Side-chain substitutions in a minibinder against a mycobacterial ANTAR domain-containing protein

The target is an ANTAR domain-containing protein from Mycobacteriaceae, possibly represented by a single domain.

Target sequence: MKVESSGSPAPLLDPVEGDTRTQAEVSEQARITAAVAEIAESRAAIEQAKGMLMMVYGIDEDTAFGLLRWQSQHHNVKLRLMAEQVRTDFTEASRVRPAVDRRTYDELFVTAHTRTGTPVMTDTVAEMAEHMTAVSTEA

Starting minibinder sequence: SKKKKMEALQKFAAEKSPFIPVEVAPGETVEVGMEGSIVTIKAEALSDNKLAVIQTLKNDRLTITVTDTFTAKEDGDDITLTAKVTMTIEN

A model of the two together, with the target as the first chain:
Amino acid sequence: MKVESSGSPAPLLDPVEGDTRTQAEVSEQARITAAVAEIAESRAAIEQAKGMLMMVYGIDEDTAFGLLRWQSQHHNVKLRLMAEQVRTDFTEASRVRPAVDRRTYDELFVTAHTRTGTPVMTDTVAEMAEHMTAVSTEA
Amino acid sequence: SKKKKMEALQKFAAEKSPFIPVEVAPGETVEVGMEGSIVTIKAEALSDNKLAVIQTLKNDRLTITVTDTFTAKEDGDDITLTAKVTMTIEN
């Protein structure tokens, strides 16, 4: 790679002699930078949609991705575009009719700092889920 | 041949599964336990070139059912695979 622009003064080692780049080299770096940014933006949308699916449906990461990929392939829509649409739709839906009981998660979020570095035991989360499930089956 | 078409359909269906990539032969049912969920995959031959696959993921909150009908058509030396699918989600 050609030398990136840097605000740093000359290094303690041998200085770079003749720090000039051709117009072609500058254009190539700009294209690479844009491609990396686009990949990062696409990946972010996919991960966000996966998280929403996991939360709403109570499914793991692999299943959430599988459903998203299935929808993308079955309807012939690019995975990024499908993910962006899910994110938009689920965000709007959550403002109108939340899919999950916020109270179940408030304490988990506020106290999450106490469990970092130790694997989460599922007993506490399962107890909250059992309360939700028990109410549903009583109807 | 009938065998080659059906084998291709079984592989294609496994590749397209939203849950697990497991091949299931016509007339068979596979049940797999996952973290907090149970996945059931059932396959049935509708004809020499059509495979119906029903996949269900069930956990404490919902049941997701994916119903697929895969069709294999010969196109010269190649086999073209298509699918008609539905997904339902129930509490």
């Amino acid at each position: 790679m050609k030398v990136e622009s840097s605000g740093s003064p000359a290094p303690l080692l041998d200085p770079v002699e003749g720090d000039t780049r051709t117009q072609a080299e500058v254009s190539e770096q700009a294209r690479i930078t844009a491609a990396v940014a686009e990949i990062a933006e696409s990946r972010a949308a996919i991960e966000q949609a996966k998280g929403m699916l996991m939360m709403v449906y109570g499914i793991d990461e692999d299943t959430a991705f599988g459903l998203l990929r299935w929808q993308s392939q079955h309807h012939n829509v690019k995975l990024r575009l499908m993910a962006e649409q899910v994110r938009t739709d689920f965000t709007e839906a959550s403002r109108v009719r939340p899919a999950v009981d916020r109270r179940t998660y408030d304490e988990l979020f506020v106290t999450a700092h106490t469990r970092t570095g130790t694997p989460v035991m599922t007993d506490t989360v399962a107890e909250m889920a059992e309360h939700m499930t028990a109410v549903s089956t009583e109807a | 041949s009938k065998k080659k078409k059906m084998e291709a359909l079984q592989k294609f269906a496994a590749e397209k599964s939203p849950f697990i990539p497991v091949e299931v032969a016509p007339g068979e049912t596979v049940e797999v336990g996952m973290e907090g969920s149970i996945v059931t995959i059932k396959a049935e031959a509708l004809s020499d070139n059509k495979l119906a696959v029903i996949q269900t993921l069930k956990n404490d909150r919902l049941t997701i059912t994916v119903t697929d009908t895969f069709t294999a058509k010969e196109d010269g030396d190649d086999i073209t695979l298509t699918a008609k699918v539905t997904m339902t989600i129930e509490n």

All structures here are computed, and every statement about binding is a prediction from a modelled interface, not a measurement.

The first trial changes binder Met34 to Lys, in strand 1, and is predicted to boost binding. Methionine only grazes target Asp60 and Thr63, whereas lysine lies against Asp60, forms a salt bridge with it and hydrogen-bonds to Thr63. Binder Glu35 also comes to rest on Asp60. The gain probably comes from placing a positive charge beside an acidic part of the target, and this variant becomes the parent sequence.

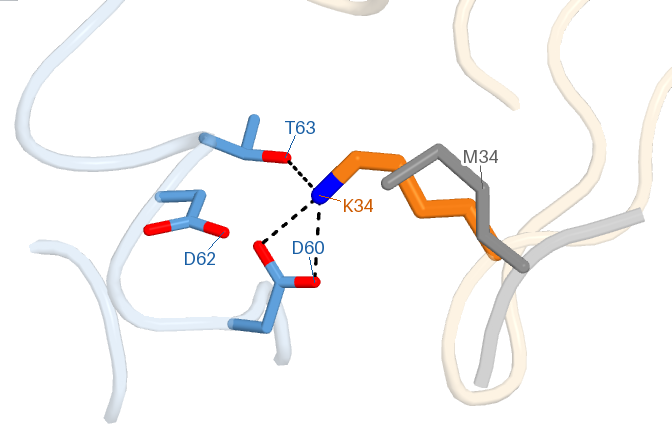
Binder Met34 to Lys, with the old side chain in gray, the new one in orange and target Asp60, Asp62 and Thr63 in blue. These views use one predicted model apiece and draw its polar contacts as dashes; a bond that most other predictions lack is treated as absent in the text.

Changing binder Pro18 to Leu is predicted to diminish binding. This loop proline sits against Gly66, Leu67 and Trp70 on a target helix; leucine instead makes a backbone hydrogen bond to target Arg69. The binder shifts, its Phe19 leaves target Thr63 for the proline's former site, and its Lys34 loses the salt bridge. Proline's compact, rigid ring may both fit this surface and hold the loop in place.

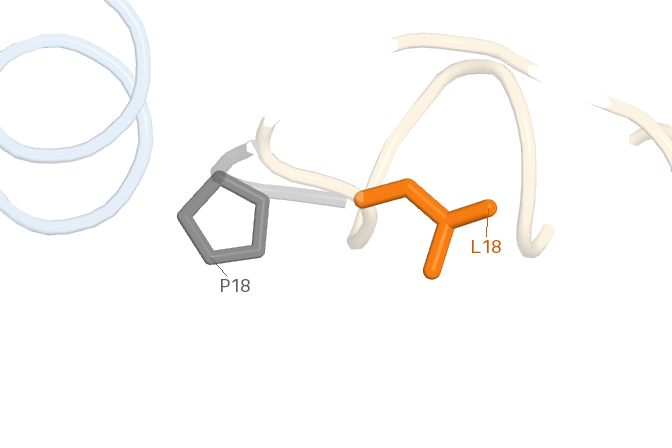
Binder Pro18 to Leu, with the old binder laid onto the new pose and no target residue near enough to draw.

With binder Ser37 changed to Val, in strand 2, the modelled interaction gets much weaker. Serine makes only glancing contact with target Gly58, and the valine variant cannot be placed reliably on the target. The site may need a small or polar side chain, although so slight a contact does not explain the size of the loss.

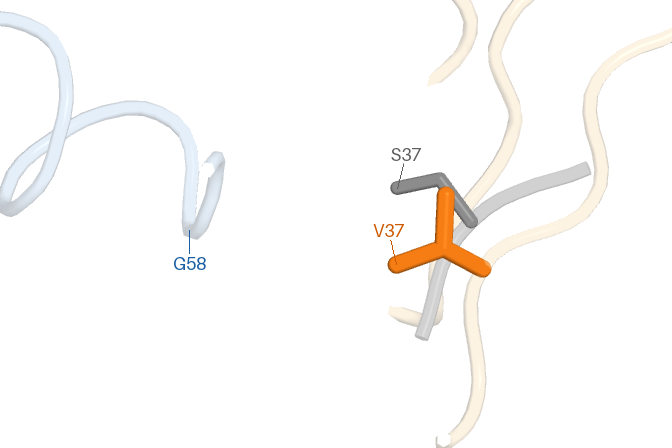
Binder Ser37 to Val, beside target Gly58.

The next trial takes binder Lys34 to Tyr, and the variant is predicted to bind far worse. Tyrosine cannot reproduce lysine's salt bridge to target Asp60, and no dependable arrangement of the complex emerges. Exchanging a flexible, charged chain for a bulky, neutral ring is a plausible cause.

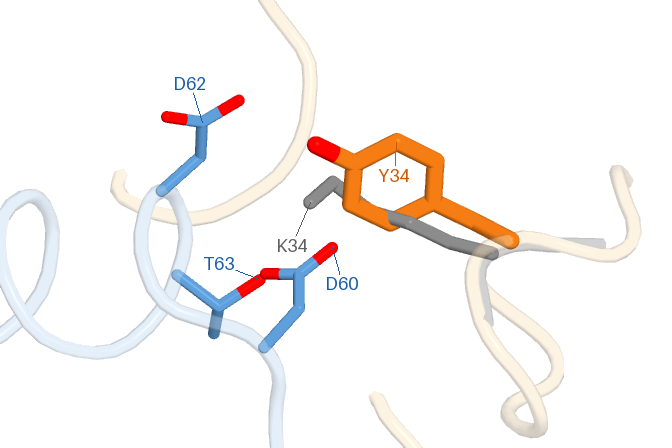
Binder Lys34 to Tyr, laid onto the earlier design's pose, with target Asp60, Asp62 and Thr63.

In strand 5, the substitution of binder Met87 to Ile is predicted to diminish binding sharply. Methionine rests against target Leu67 and Trp70, while with isoleucine the binder's position becomes uncertain. Both residues are hydrophobic, so shape seems to matter: isoleucine branches near the backbone and lacks methionine's flexible reach.

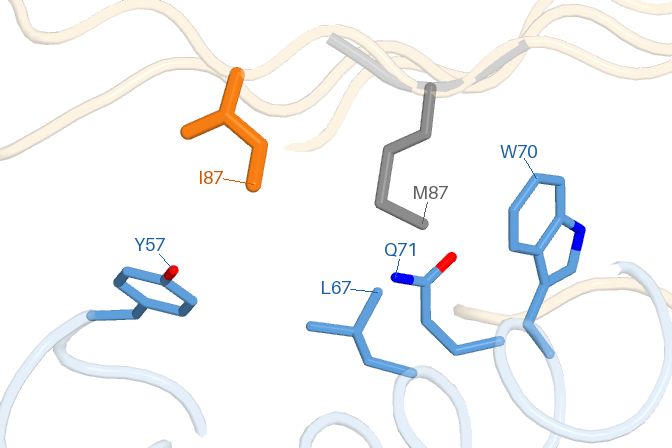
Binder Met87 to Ile, laid onto the earlier design's pose, with target Tyr57, Leu67, Trp70 and Gln71.

When binder Leu62 is changed to Val, in strand 4, the modelled interaction gets stronger. Both side chains lie against target Tyr57, and the new contacts appear elsewhere: binder Arg61 settles against Tyr57, and binder Lys34 adds a salt bridge to target Asp62. The shorter side chain may let its neighbours approach the target more closely. Val62 joins Lys34 in the parent sequence.

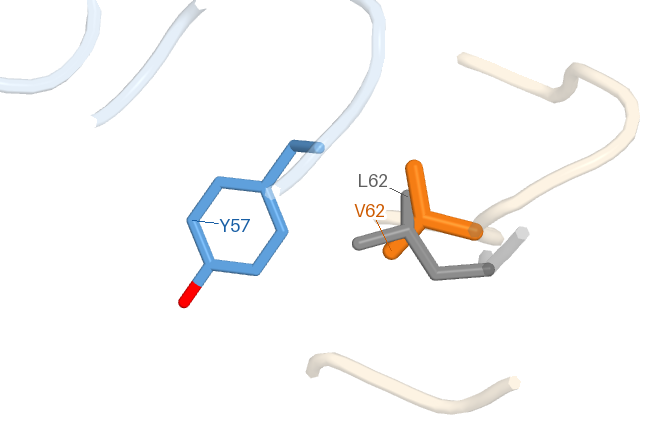
Binder Leu62 to Val, beside target Tyr57.

Changing binder Glu15 to Lys, in helix 1, leaves predicted binding about the same. Either residue only brushes target Arg69, which may be why reversing the charge matters so little despite the positive neighbour. The parent sequence keeps Glu15.

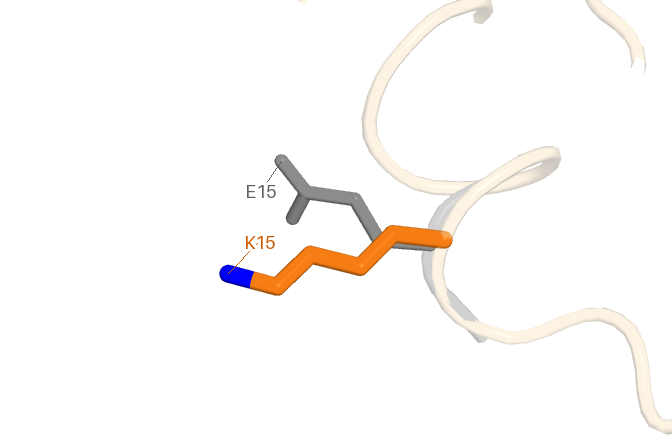
Binder Glu15 to Lys, with no target residue close enough to be shown.

The variant that takes binder Lys34 to Asp is predicted to bind worse. Lysine pairs with target Asp60 and Asp62, but aspartate finds no lasting partner. Binder Glu35 also loses its contact with target Asp60, as does binder Arg61 with target Tyr57. A short, negative side chain is probably repelled by the acidic patch that attracts lysine.

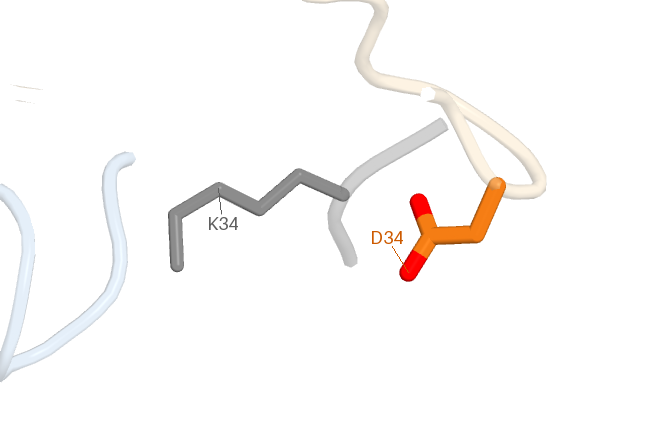
Binder Lys34 to Asp, with the old binder laid onto the new pose and no target residue within drawing range.

At the same binder position, Lys34 to His is predicted to diminish binding. Histidine touches target Asp60 and hydrogen-bonds to it, but the salt bridges are gone, and binder Glu35 now brings its negative charge close to Asp60. Histidine is mostly uncharged at neutral pH, so the result suggests that a hydrogen bond cannot stand in for a full positive charge here.

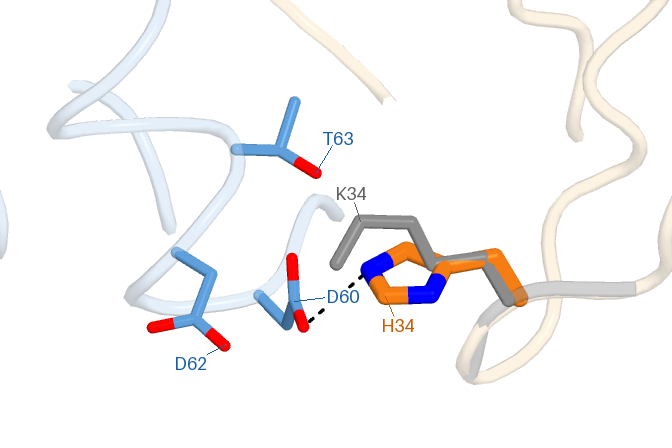
Binder Lys34 to His, with target Asp60, Asp62 and Thr63.

With binder Pro18 changed to Tyr, the modelled interaction gets much weaker. Tyrosine keeps the contacts with target Gly66 and Trp70, reaches Arg69 and hydrogen-bonds to Gln73. However, it gives up target Leu67, and binder Ser17 loses its backbone hydrogen bond to Arg69. As with leucine, the larger residue appears to disturb the seating of the loop, and the added contacts do not compensate.

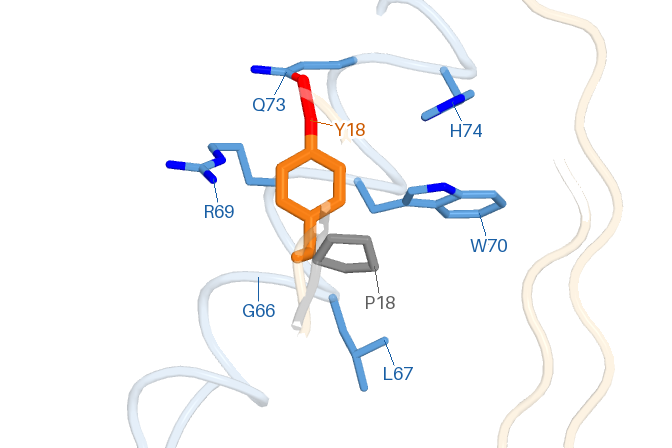
Binder Pro18 to Tyr, with target Gly66, Leu67, Arg69, Trp70, Gln73 and His74.

Taking binder Met87 to Tyr gives a variant predicted to bind far worse. The ring still meets target Trp70 and adds a hydrogen bond to Gln71, but methionine's contact with Leu67 disappears. Like isoleucine, a rigid aromatic group may be unable to follow the surface formed by Leu67 and Trp70 together.

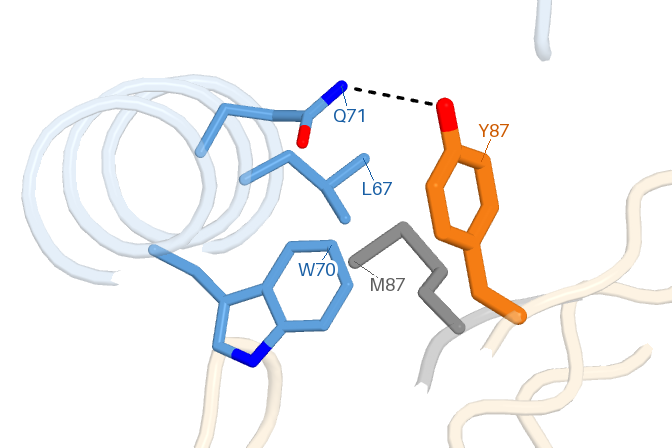
Binder Met87 to Tyr, with target Leu67, Trp70 and Gln71.

The substitution of binder Met87 to Asn is predicted to diminish binding. The shorter, polar asparagine loses target Leu67 and only skims Trp70, while binder Lys34 loses its salt bridge to target Asp62. The penalty is smaller than with isoleucine or tyrosine, perhaps because an underfilled site is more tolerable than an ill-fitting side chain.

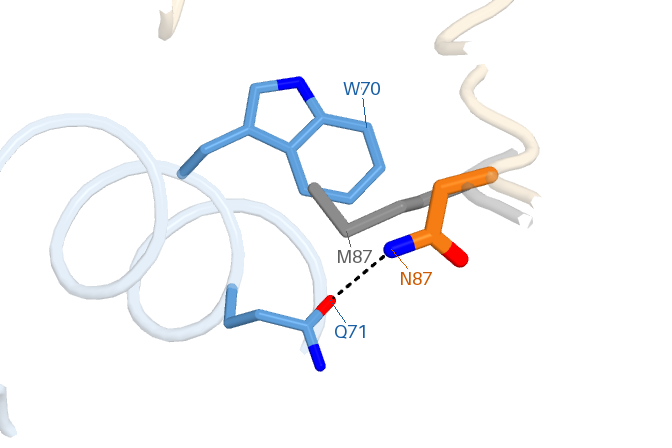
Binder Met87 to Asn, with the old binder laid onto the new pose, near target Trp70 and Gln71.

When binder Arg61 is changed to Glu, in the loop between strands 3 and 4, the modelled interaction gets weaker. Arginine hydrogen-bonds to the backbone of target Met55 and Val56 and leans on Tyr57; glutamate retains only a faint contact with Tyr57. The likely reason is that arginine can donate hydrogen bonds to backbone carbonyls, which a carboxylate cannot.

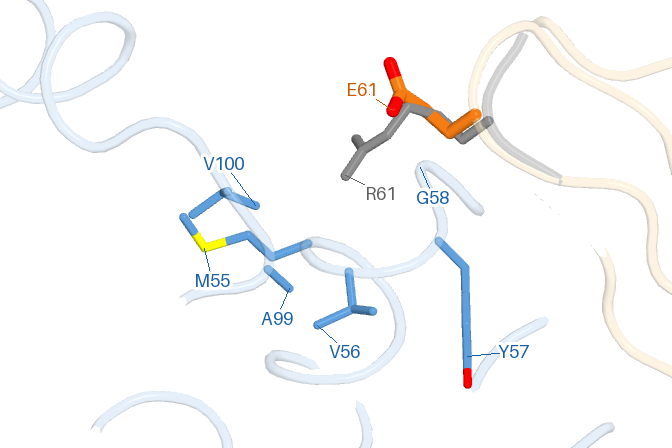
Binder Arg61 to Glu, with target Met55, Val56, Tyr57, Gly58, Ala99 and Val100.

Changing binder Phe19 to Thr, in the loop after helix 1, is predicted to diminish binding greatly. Phenylalanine lies against target Thr63, which the smaller threonine hardly reaches. Binder Met87 gains a contact with target Gln71, but binder Arg61 parts from target Tyr57. The large ring probably supplies nonpolar surface that threonine cannot, and it may also support the loop.

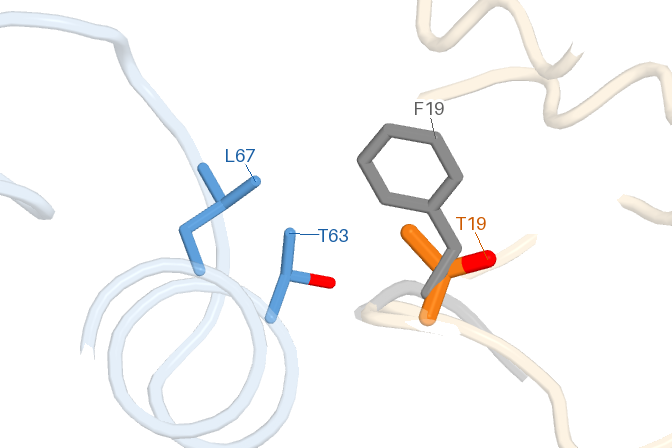
Binder Phe19 to Thr, with target Thr63 and Leu67.

In strand 5, binder Val85 to Gly yields a variant predicted to bind better. Valine contacts target Trp70 and His74, and glycine scarcely touches either. However, binder Asp68, on strand 4, now lies against Trp70 and hydrogen-bonds to both rings. Removing the valine side chain seems to make room for a polar partner suited to their nitrogen atoms. Gly85 is carried into the parent sequence.

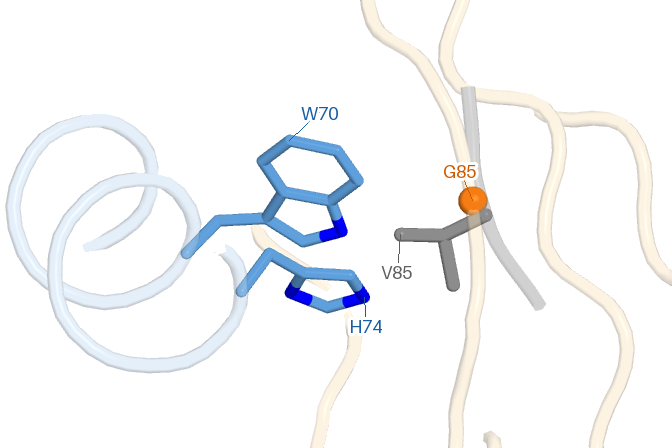
Binder Val85 to Gly, with target Trp70 and His74.

With binder Lys16 changed to Ser, in helix 1, the modelled interaction is essentially unchanged. In the parent sequence, lysine has only marginal contact with target Arg69, Trp70 and Gln73, and serine has a similarly marginal one with Trp70. There is apparently little to lose here, and the substitution is not adopted.

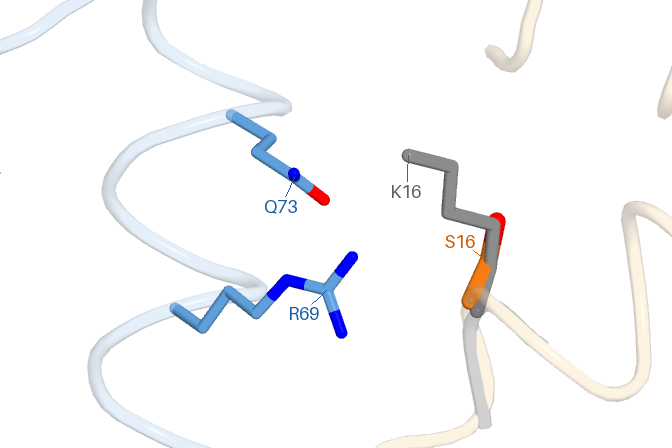
Binder Lys16 to Ser, with target Arg69 and Gln73.

The variant that takes binder Asn59 to Tyr, in strand 3, is predicted to bind much worse. Asparagine hydrogen-bonds to the backbone of target Tyr57 and Gly58, whereas tyrosine merely rests on Gly58. Nearby, binder Arg61 loses both its hydrogen bond to target Met55 and its contact with Tyr57. The small amide probably anchors this whole stretch of the binder in a way that a bulky ring cannot.

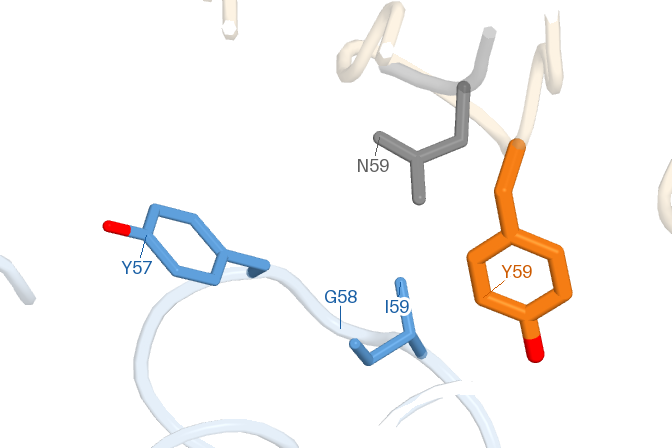
Binder Asn59 to Tyr, with target Tyr57, Gly58 and Ile59.

Changing binder Lys34 to Arg is predicted to leave binding much as it is. In the current parent sequence, lysine forms a salt bridge with target Asp60, and arginine preserves it. Binder Phe19 gains a contact with target Leu67, while binder Glu35 loses its own with Asp60. Positive charge thus appears to be what methionine, tyrosine, aspartate and histidine lack at this position. Lys34 is retained.

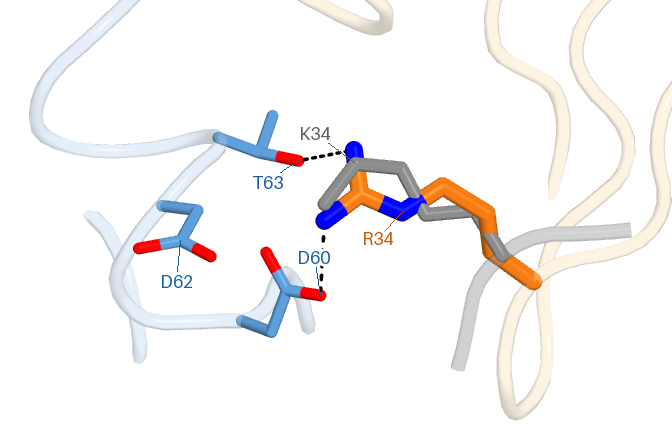
Binder Lys34 to Arg, with the old binder laid onto the new pose, near target Asp60, Asp62 and Thr63.

The best design of the series combines Met34 to Lys, Leu62 to Val and Val85 to Gly. It is predicted to bind far better than the starting design, and its interface is modelled with confidence.

Final sequence: SKKKKMEALQKFAAEKSPFIPVEVAPGETVEVGKEGSIVTIKAEALSDNKLAVIQTLKNDRVTITVTDTFTAKEDGDDITLTAKGTMTIEN

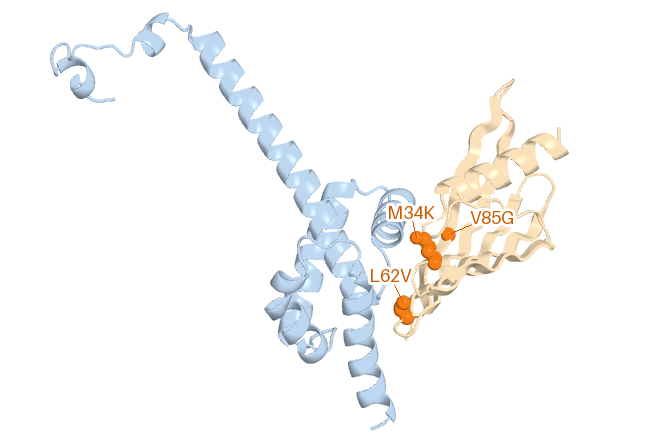
The whole final complex, with the target in pale blue, the binder in pale orange and the positions that differ from the start as orange spheres.

Against this target, the predictions favor a binder that covers the helical face from Thr63 to Trp70 with well-fitted nonpolar side chains. Binder position 18 calls for a compact proline, 19 for a large ring such as phenylalanine, and 87 for a flexible methionine. Binder Ile64 and Val66 also touch this face, though neither is varied. Beside target Trp70 and His74, glycine is preferred to valine at binder position 85, apparently because it lets binder Asp68 form hydrogen bonds.

Along target Met55 to Asp62, the predictions favor lysine or arginine at binder position 34 to pair with Asp60, and hydrogen-bonding side chains, binder Asn59 and Arg61, to engage the target backbone. Valine is preferred to leucine at binder position 62, while the untested binder Leu57 and Ile89 add nonpolar contact. Binder positions 15 and 16 tolerate the substitutions tried. The changes expected to weaken binding, and so to be avoided, are a neutral or acidic residue at 34, an acid at 61, added bulk at 18, 37 or 59, a small residue at 19, and a branched, aromatic or short polar residue at 87.